An exposed protein surface that mixes greasy and charged groups poses a chemical dilemma: a binder gains by covering the first, but pays for stripping water from the second unless it offers new partners. The target here, a PqqD family protein from Xanthomonadaceae, presents such a surface where strands meet helices, with aromatic and aliphatic side chains among several carboxylates and an arginine. The binder is a nanobody. All structures and binding effects described here come from computation, not from experiment.

Target sequence: MTVTTQSVTLASKVVASDDVLMQAVGDEVVLLDLASERYFGLDPVGTRIWELLPEREDLAAIHLALCDEFAAEPSRIEQDLLSLVQTLSEAGLVKVA

Starting nanobody: QVQLVESGGGVVQPGRSLRLSCAASGFTGIFGNWGWYRQAPGKQRELVASIDDLGDRTNYADSVKGRFTISRDNSKNTMYLQMNSLKPEDTAVYYCARSTLLFPRGPEEYDYWGQGTQVTVSS

In silico complex, binder last:
């Protein structure tokens, strides 16, 4: 098994895994991975990224949307986006194409 | 990449207090769980206290209940351990740990660890 398929870039296309349930808890989200029966929490930024996954073609489009919505530097937003997607992919919560 | 930096360790007399801090970097967008573990010479690493990011649910080892308090500040991505009424038995290297899981079931489910800070309680 190789780990090279886990490289995440702005060109990557990302979709939520089929076996993940989501429930809003206030302005935050709890994800349940049915396969592992483990729970993950998303803060408001992570929740926004999760919501954008089905609405944009790739991470570059998501990055642009986040730059319009948040006051942080675009490079910081890119770093945070790529890091979160990598974490979600390693946890099996998203698929990266 | 997530990095954890502990601070606040030192040498103190029994009955005194110390406050440990652990600052995290590179961990954004996802909640999880924080843990303080300690390891004394010749012993296995043991959980001292934990706190989750969602509901601030805490757990403590029986040996520290009533004396130690774990807390966190999400705006600073930092966890704290207030250690009061310190005893020689509390002497150990203290490690902060971070998990992407809300409810890790043991140390093997914490993904990130600090380098440790020494606490020595000597008379």
């Amino acid at each position: 098994m190789t780990v090279t398929t886990q490289s995440v870039t702005l060109a990557s296309k990302v979709v939520a895994s089929d076996d993940v349930l989501m429930q809003a808890v206030g302005d935050e989200v709890v994800l349940l991975d049915l396969a592992s029966e483990r729970y993950f929490g998303l803060d408001p930024v992570g929740t926004r990224i999760w919501e954008l996954l089905p609405e944009r073609e790739d991470l570059a489009a998501i990055h642009l949307a986040l730059c319009d919505e948040f006051a942080a530097e675009p490079s910081r937003i890119e770093q945070d986006l790529l890091s979160l997607v990598q974490t979600l992919s390693e946890a099996g919560l998203v698929k990266v194409a | 990449q997530v990095q954890l930096v502990e601070s606040g360790g030192g040498v103190v007399q029994p009955g005194r207090s110390l406050r440990l801090s652990c600052a995290a970097s590179g961990f954004t967008g996802i909640f999880g769980n924080w843990g303080w573990y300690r390891q004394a010479p010749g012993k296995q690493r043991e959980l001292v206290a934990s706190i989750d990011d969602l509901g601030d649910r805490t757990n403590y080892a029986d040996s520290v209940k009533g004396r130690f308090t774990i807390s966190r500040d999400n705006s600073k991505n930092t966890m704290y351990l207030q250690m009061n009424s310190l005893k020689p038995e509390d002497t150990a290297v203290y490690y902060c740990a971070r998990s992407t899981l809300l409810f890790p079931r043991g140390p093997e489910e914490y993904d990130y660890w600090g380098q440790g800070t020494q606490v020595t309680v000597s008379s």

Residues are numbered sequentially along each chain, not by an antibody scheme. In the starting model, the binder's CDR1 loop forms backbone hydrogen bonds with target G41 and D43. Its CDR3 loop lies along target R38, Y39 and F40, and binder E109 forms a salt bridge with that arginine. Each step makes one edit to the best design so far and is compared with it.

## Step 1: L102Y

Binder L102, in CDR3, rests against target Y39 and F40 and shares a backbone hydrogen bond with Y39. With tyrosine in its place, predicted affinity falls. The variant cannot be placed reliably on the target, so a poor fit of the larger, rigid ring is only an inference. Leucine stays.

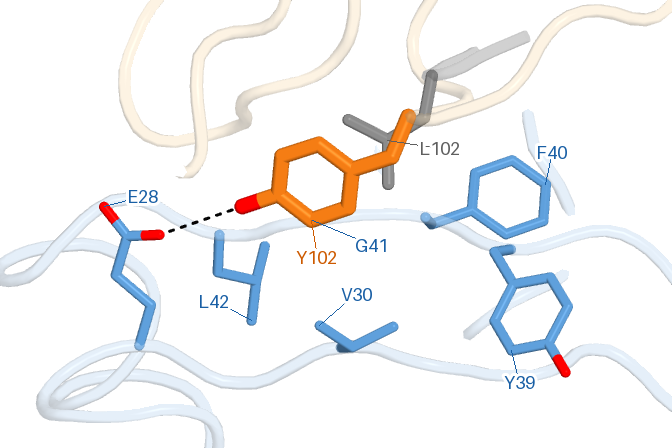
L102Y is shown with the old side chain in gray, the new one in orange and target residues, including V30, Y39 and F40, in blue. These views use one predicted model apiece and draw its polar contacts as dashes; only those that persist from model to model count as bonds in the text.

## Step 2: G26Q

Glutamine replaces binder G26, a CDR1 residue that only grazes target S83. Predicted affinity is essentially unchanged. The new side chain finds no lasting partner and probably remains in water, and the edit is not kept.

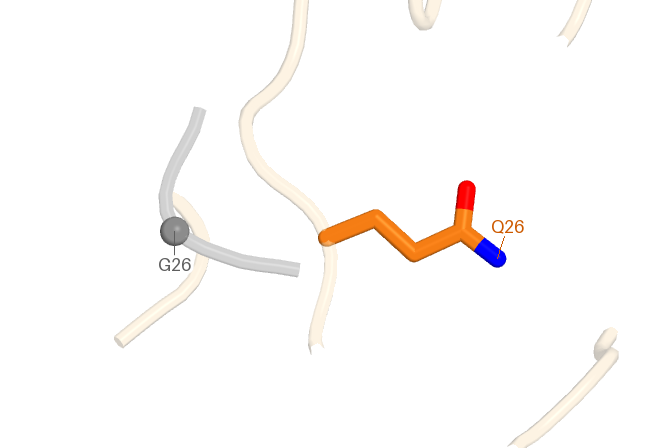
G26Q is shown with the old binder laid onto the new pose and no target residue near enough to draw.

## Step 3: G29K

Binder G29, in CDR1, hydrogen-bonds to target D43 through its backbone. The lysine variant is expected to be a weaker binder. Its position on the target is uncertain, leaving the cause unclear, but a positive charge near acidic residues is apparently not sufficient. Glycine is retained.

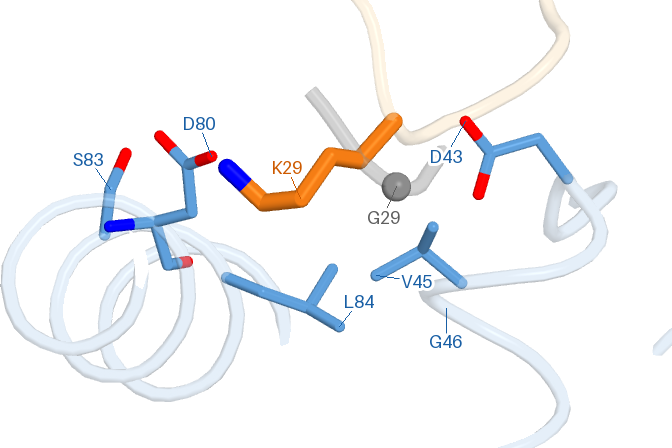
G29K is shown near target D43, V45, D80 and L84.

## Step 4: L102D

Aspartate puts a short, charged side chain where binder L102 meets target Y39 and F40. Predicted affinity stays about the same. Yet D102 holds no stable contact, and binder L101 loses its packing against target R38 and F40. Binder R105 also ceases to lie near the like-charged target R38, which might offset some of the loss, but the contacts do not readily explain the result. The edit is not adopted.

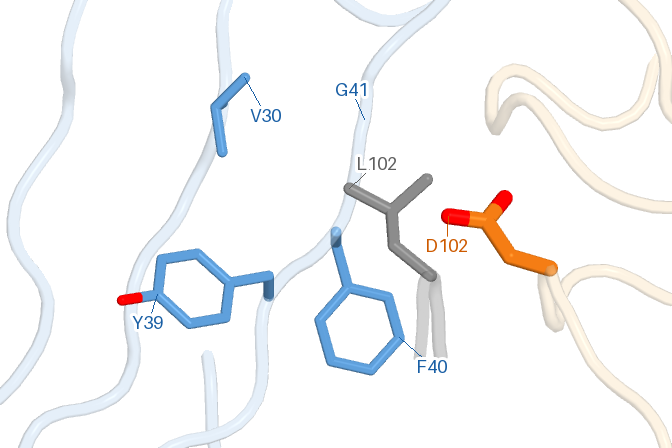
L102D is shown beside target V30, Y39, F40 and G41.

## Step 5: G29V

Valine is introduced at binder G29, whose backbone bonds to target D43. Predicted affinity falls, and glycine stays. No dependable binding geometry emerges; one possibility is that branching so close to the main chain disfavors the local loop shape.

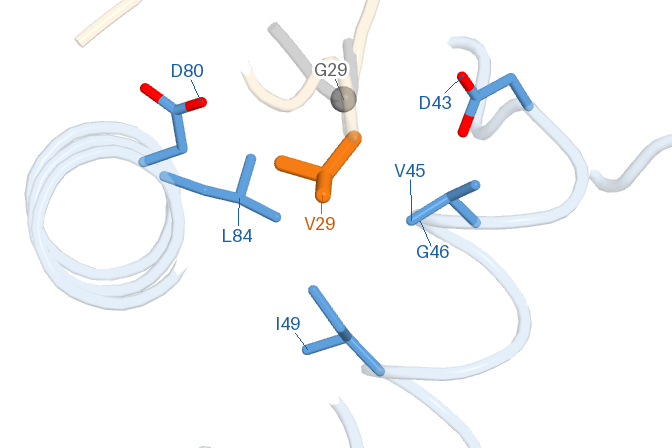
G29V is shown with target D43, V45, G46 and D80.

## Step 6: L101M

Binder L101, in CDR3, lies against target R38 and F40. Changing it to methionine makes no appreciable difference to predicted affinity. Methionine covers the same residues, suggesting that either nonpolar chain can serve. The design keeps leucine.

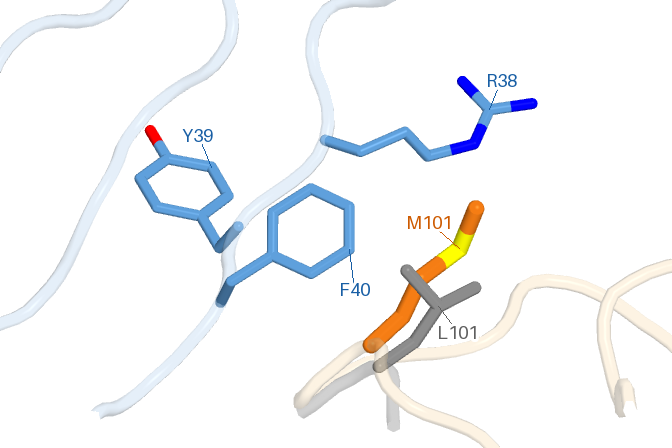
L101M is shown alongside target R38, Y39 and F40.

## Step 7: T28A

Alanine removes the hydroxyl and a methyl group from binder T28, a CDR1 residue touching target D80. Predicted affinity holds steady. A28 still touches D80, so the missing groups seem to contribute little. The edit is not carried forward.

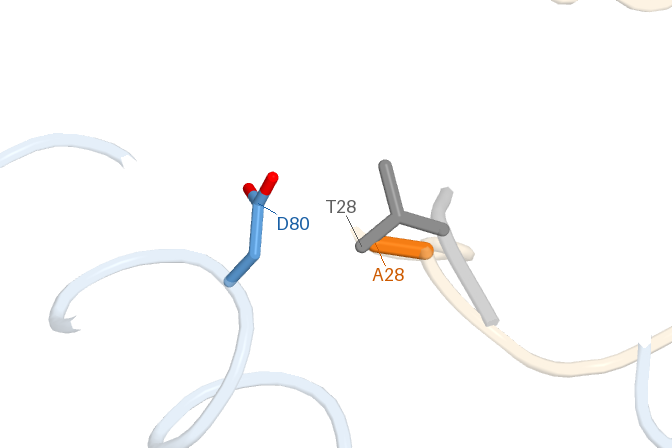
T28A is shown next to target D80.

## Step 8: R105P

Binder R105, in CDR3, holds its positive charge close to that of target R38. With proline there, the nanobody is expected to be a weaker binder, and its placement becomes unreliable. Any relief from repulsion may be outweighed by proline's restricted backbone and lack of an amide hydrogen. Arginine remains.

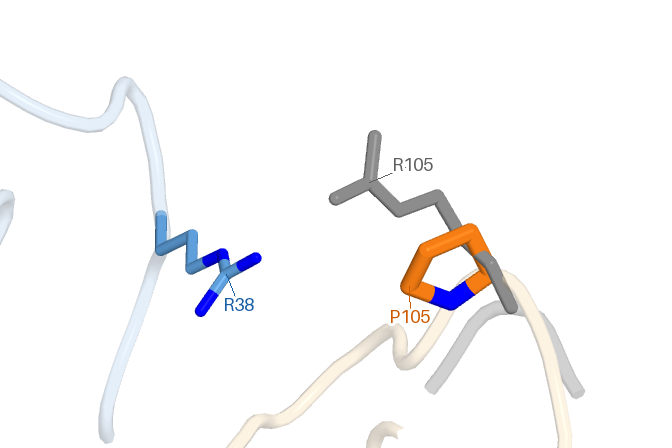
R105P is shown near target R38.

## Step 9: L101K

Lysine takes the place of binder L101, which contacts target R38 and F40. Predicted affinity falls, so the edit is dropped. The new contacts cannot be assigned with confidence. Since the similarly flexible methionine is tolerated, the likelier difficulty is a positive charge beside the target arginine.

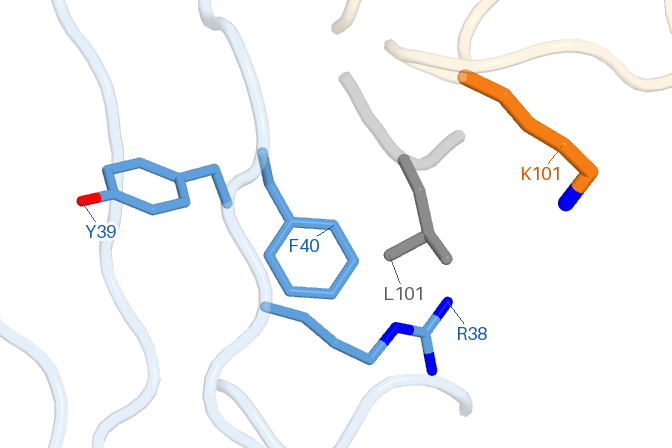
L101K is shown with target R38, Y39 and F40.

## Step 10: L102R

Binder L102, seated against target Y39 and F40, becomes arginine. This variant is expected to be a much weaker binder and is set aside. The model gives no trustworthy arrangement, but a long chain ending in a strongly hydrated cation plausibly suits this aromatic patch poorly.

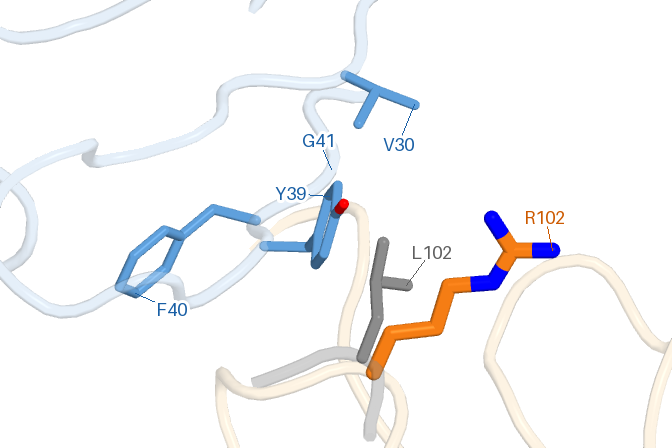
L102R is shown laid onto the earlier design's pose, with target V30, Y39, F40 and G41.

## Step 11: G29H

Histidine adds an imidazole ring at binder G29, which engages target D43 through backbone alone. Predicted affinity rises, and this becomes the best design so far. H29 preserves the backbone bond, adds hydrogen bonds to target D43 and D80, and nestles against both and V45. Imidazole offers a flat packing surface together with nitrogens that can donate hydrogen bonds to carboxylates. That combination, absent from lysine and valine, probably explains the gain.

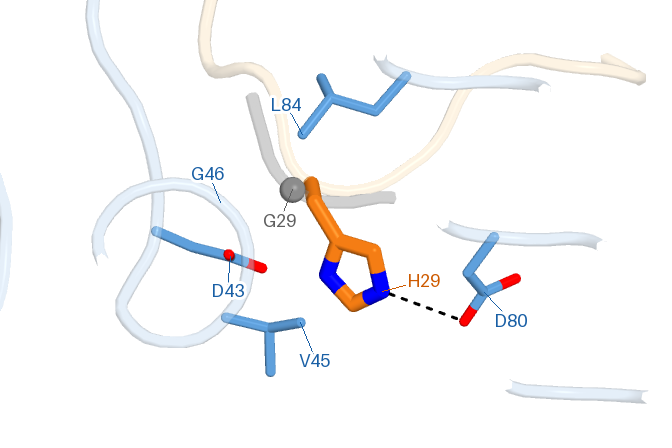
G29H is shown among target D43, V45, G46, D80 and L84.

## Step 12: L102F

In the design carrying H29, binder L102 touches target V30 as well as Y39 and F40. Substituting phenylalanine makes predicted affinity fall sharply, and leucine stays. The resulting complex is poorly defined. Because phenylalanine is also nonpolar, size or shape is a more likely cause than polarity.

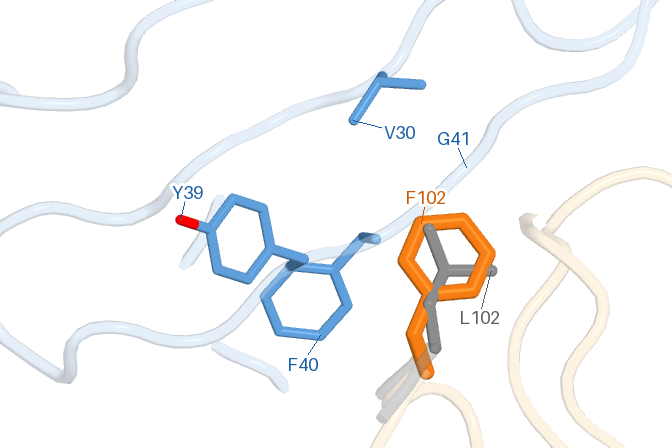
L102F is shown beside target V30, Y39, F40 and G41.

## Step 13: I30L

Binder I30, in CDR1, leans on target L42 and T87. Its isomer leucine gives about the same predicted affinity. Both contacts persist, suggesting that this patch is indifferent to where the chain branches. Isoleucine is kept.

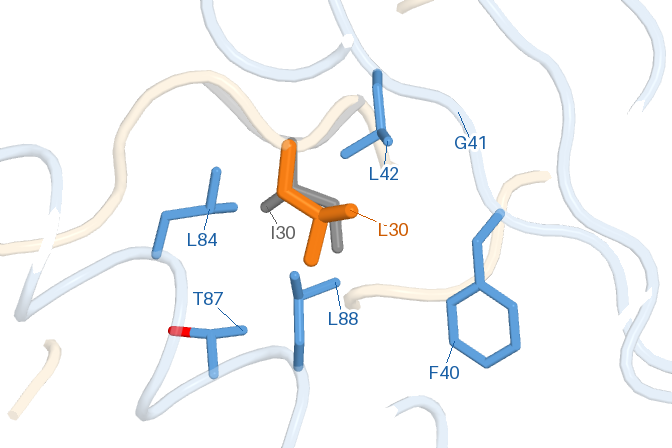
I30L is shown near target L42, L84, T87 and L88.

## Step 14: L102Y

Tyrosine again replaces binder L102 against target V30, Y39 and F40, this time with H29 present. The variant is expected to be a weaker binder and is not kept. Its binding mode is unresolved, but the result agrees with the idea that an aromatic ring fits badly here.

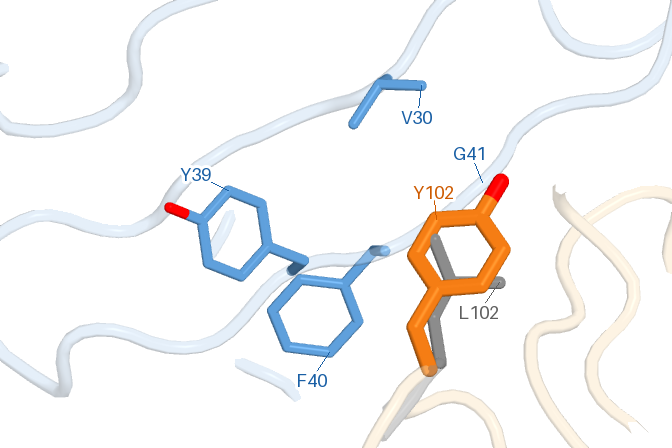
L102Y is shown with target V30, Y39, F40 and G41.

## Step 15: T100I

Binder T100, in CDR3, sits against target F40. On changing it to isoleucine, predicted affinity rises, and I100 joins H29 in the best design so far. The new residue keeps the F40 contact and also reaches target T87 on a helix. Isoleucine branches as threonine does but bears an ethyl group in place of the hydroxyl, which probably fills the space between strand and helix better.

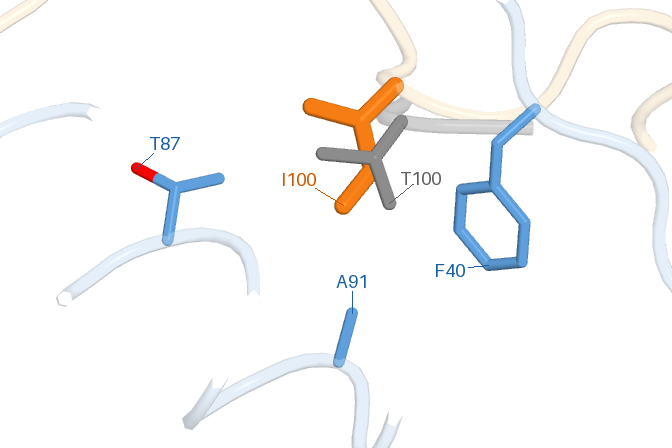
T100I is shown with target F40, T87 and A91.

## Step 16: I100W

Tryptophan replaces binder I100, which spans target F40 and T87. Predicted affinity falls steeply. W100 touches T87 but loses F40, suggesting that the broad indole cannot settle where the smaller branched residues do. Isoleucine stays.

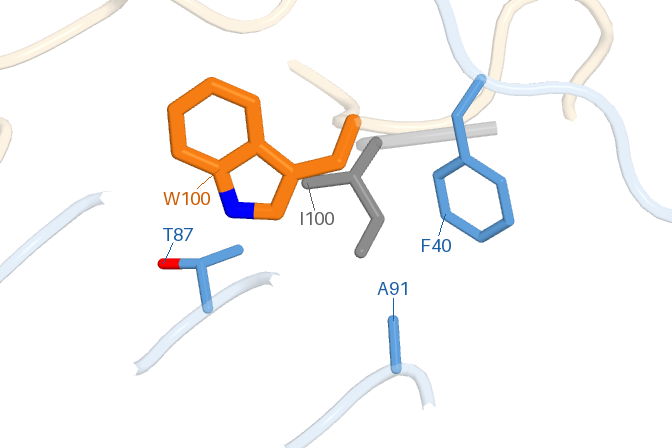
I100W is shown near target F40, T87 and A91.

## Step 17: F31I

Binder F31, in CDR1, contacts target E28, G41, L42 and D43 and pairs its backbone with that of G41. The isoleucine variant is expected to be a stronger binder, and I31 is carried forward with H29 and I100. It keeps the same partners and backbone bond, while binder R105 now lies against target R38. These contacts do not clearly explain the gain. Isoleucine's preference for an extended backbone may support pairing with the target strand.

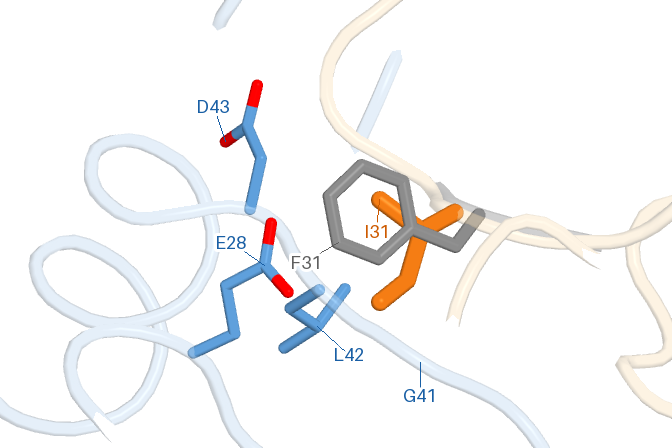
F31I is shown beside target E28, G41, L42 and D43.

## Step 18: L102D

Binder L102 now touches target V30, Y39, F40 and G41, with its backbone still bonded to Y39. When aspartate replaces it in this setting, predicted affinity falls greatly, and the edit is rejected. D102 has no persistent partner. Binder L54 in CDR2 also loses target V30, binder F103 loses target Y39, and binder R105 loses a hydrogen bond to the backbone of target E37. The contrast with step 4 suggests that more of the interface has come to depend on this leucine: an edit tolerated in one design need not be tolerated in its descendants.

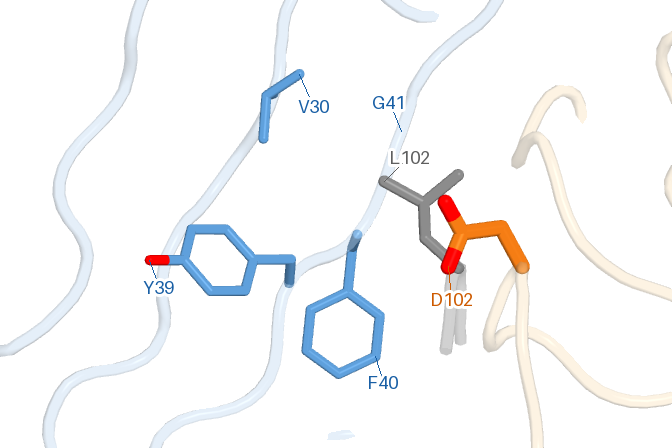
L102D is shown among target V30, Y39, F40 and G41.

## The resulting design

The best design overall is G29H/F31I/T100I. Its interface is modelled with confidence, and it is expected to be a much stronger binder than the starting nanobody.

Final sequence: QVQLVESGGGVVQPGRSLRLSCAASGFTHIIGNWGWYRQAPGKQRELVASIDDLGDRTNYADSVKGRFTISRDNSKNTMYLQMNSLKPEDTAVYYCARSILLFPRGPEEYDYWGQGTQVTVSS

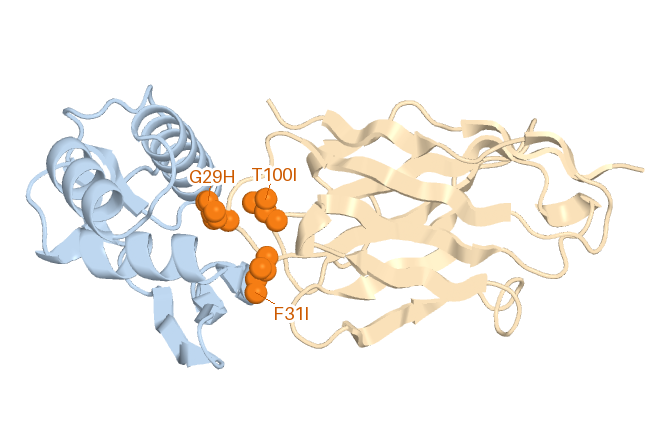
The whole final complex is shown with the target in pale blue, the binder in pale orange and the side chains changed by G29H/F31I/T100I as orange spheres.

## What this target wants

The predictions favor a binder whose backbone at positions 29, 31 and 102 hydrogen-bonds to that of target D43, G41 and Y39, respectively. In CDR1, they favor histidine at 29 to engage target D43 and D80, isoleucine or leucine at 30 against target T87, and isoleucine over phenylalanine at 31.

In CDR3, medium-sized nonpolar side chains are preferred: isoleucine at 100 to span target F40 and T87, leucine or methionine at 101, and leucine at 102. Around this core, binder L54 covers target V25 and V30, binder F103 meets target Y39, and binder R105 and E109 engage target E37 and R38.

The predictions argue against lysine or valine at binder position 29, tryptophan at 100, lysine at 101 and proline at 105. At 102 they disfavor aromatic rings and arginine, and also aspartate in the final interface. The edits tried at 26 and 28 make little difference. Overall, the modelled site rewards aliphatic groups that fit its surface and a polar ring that partners its carboxylates, more than added bulk or charge alone.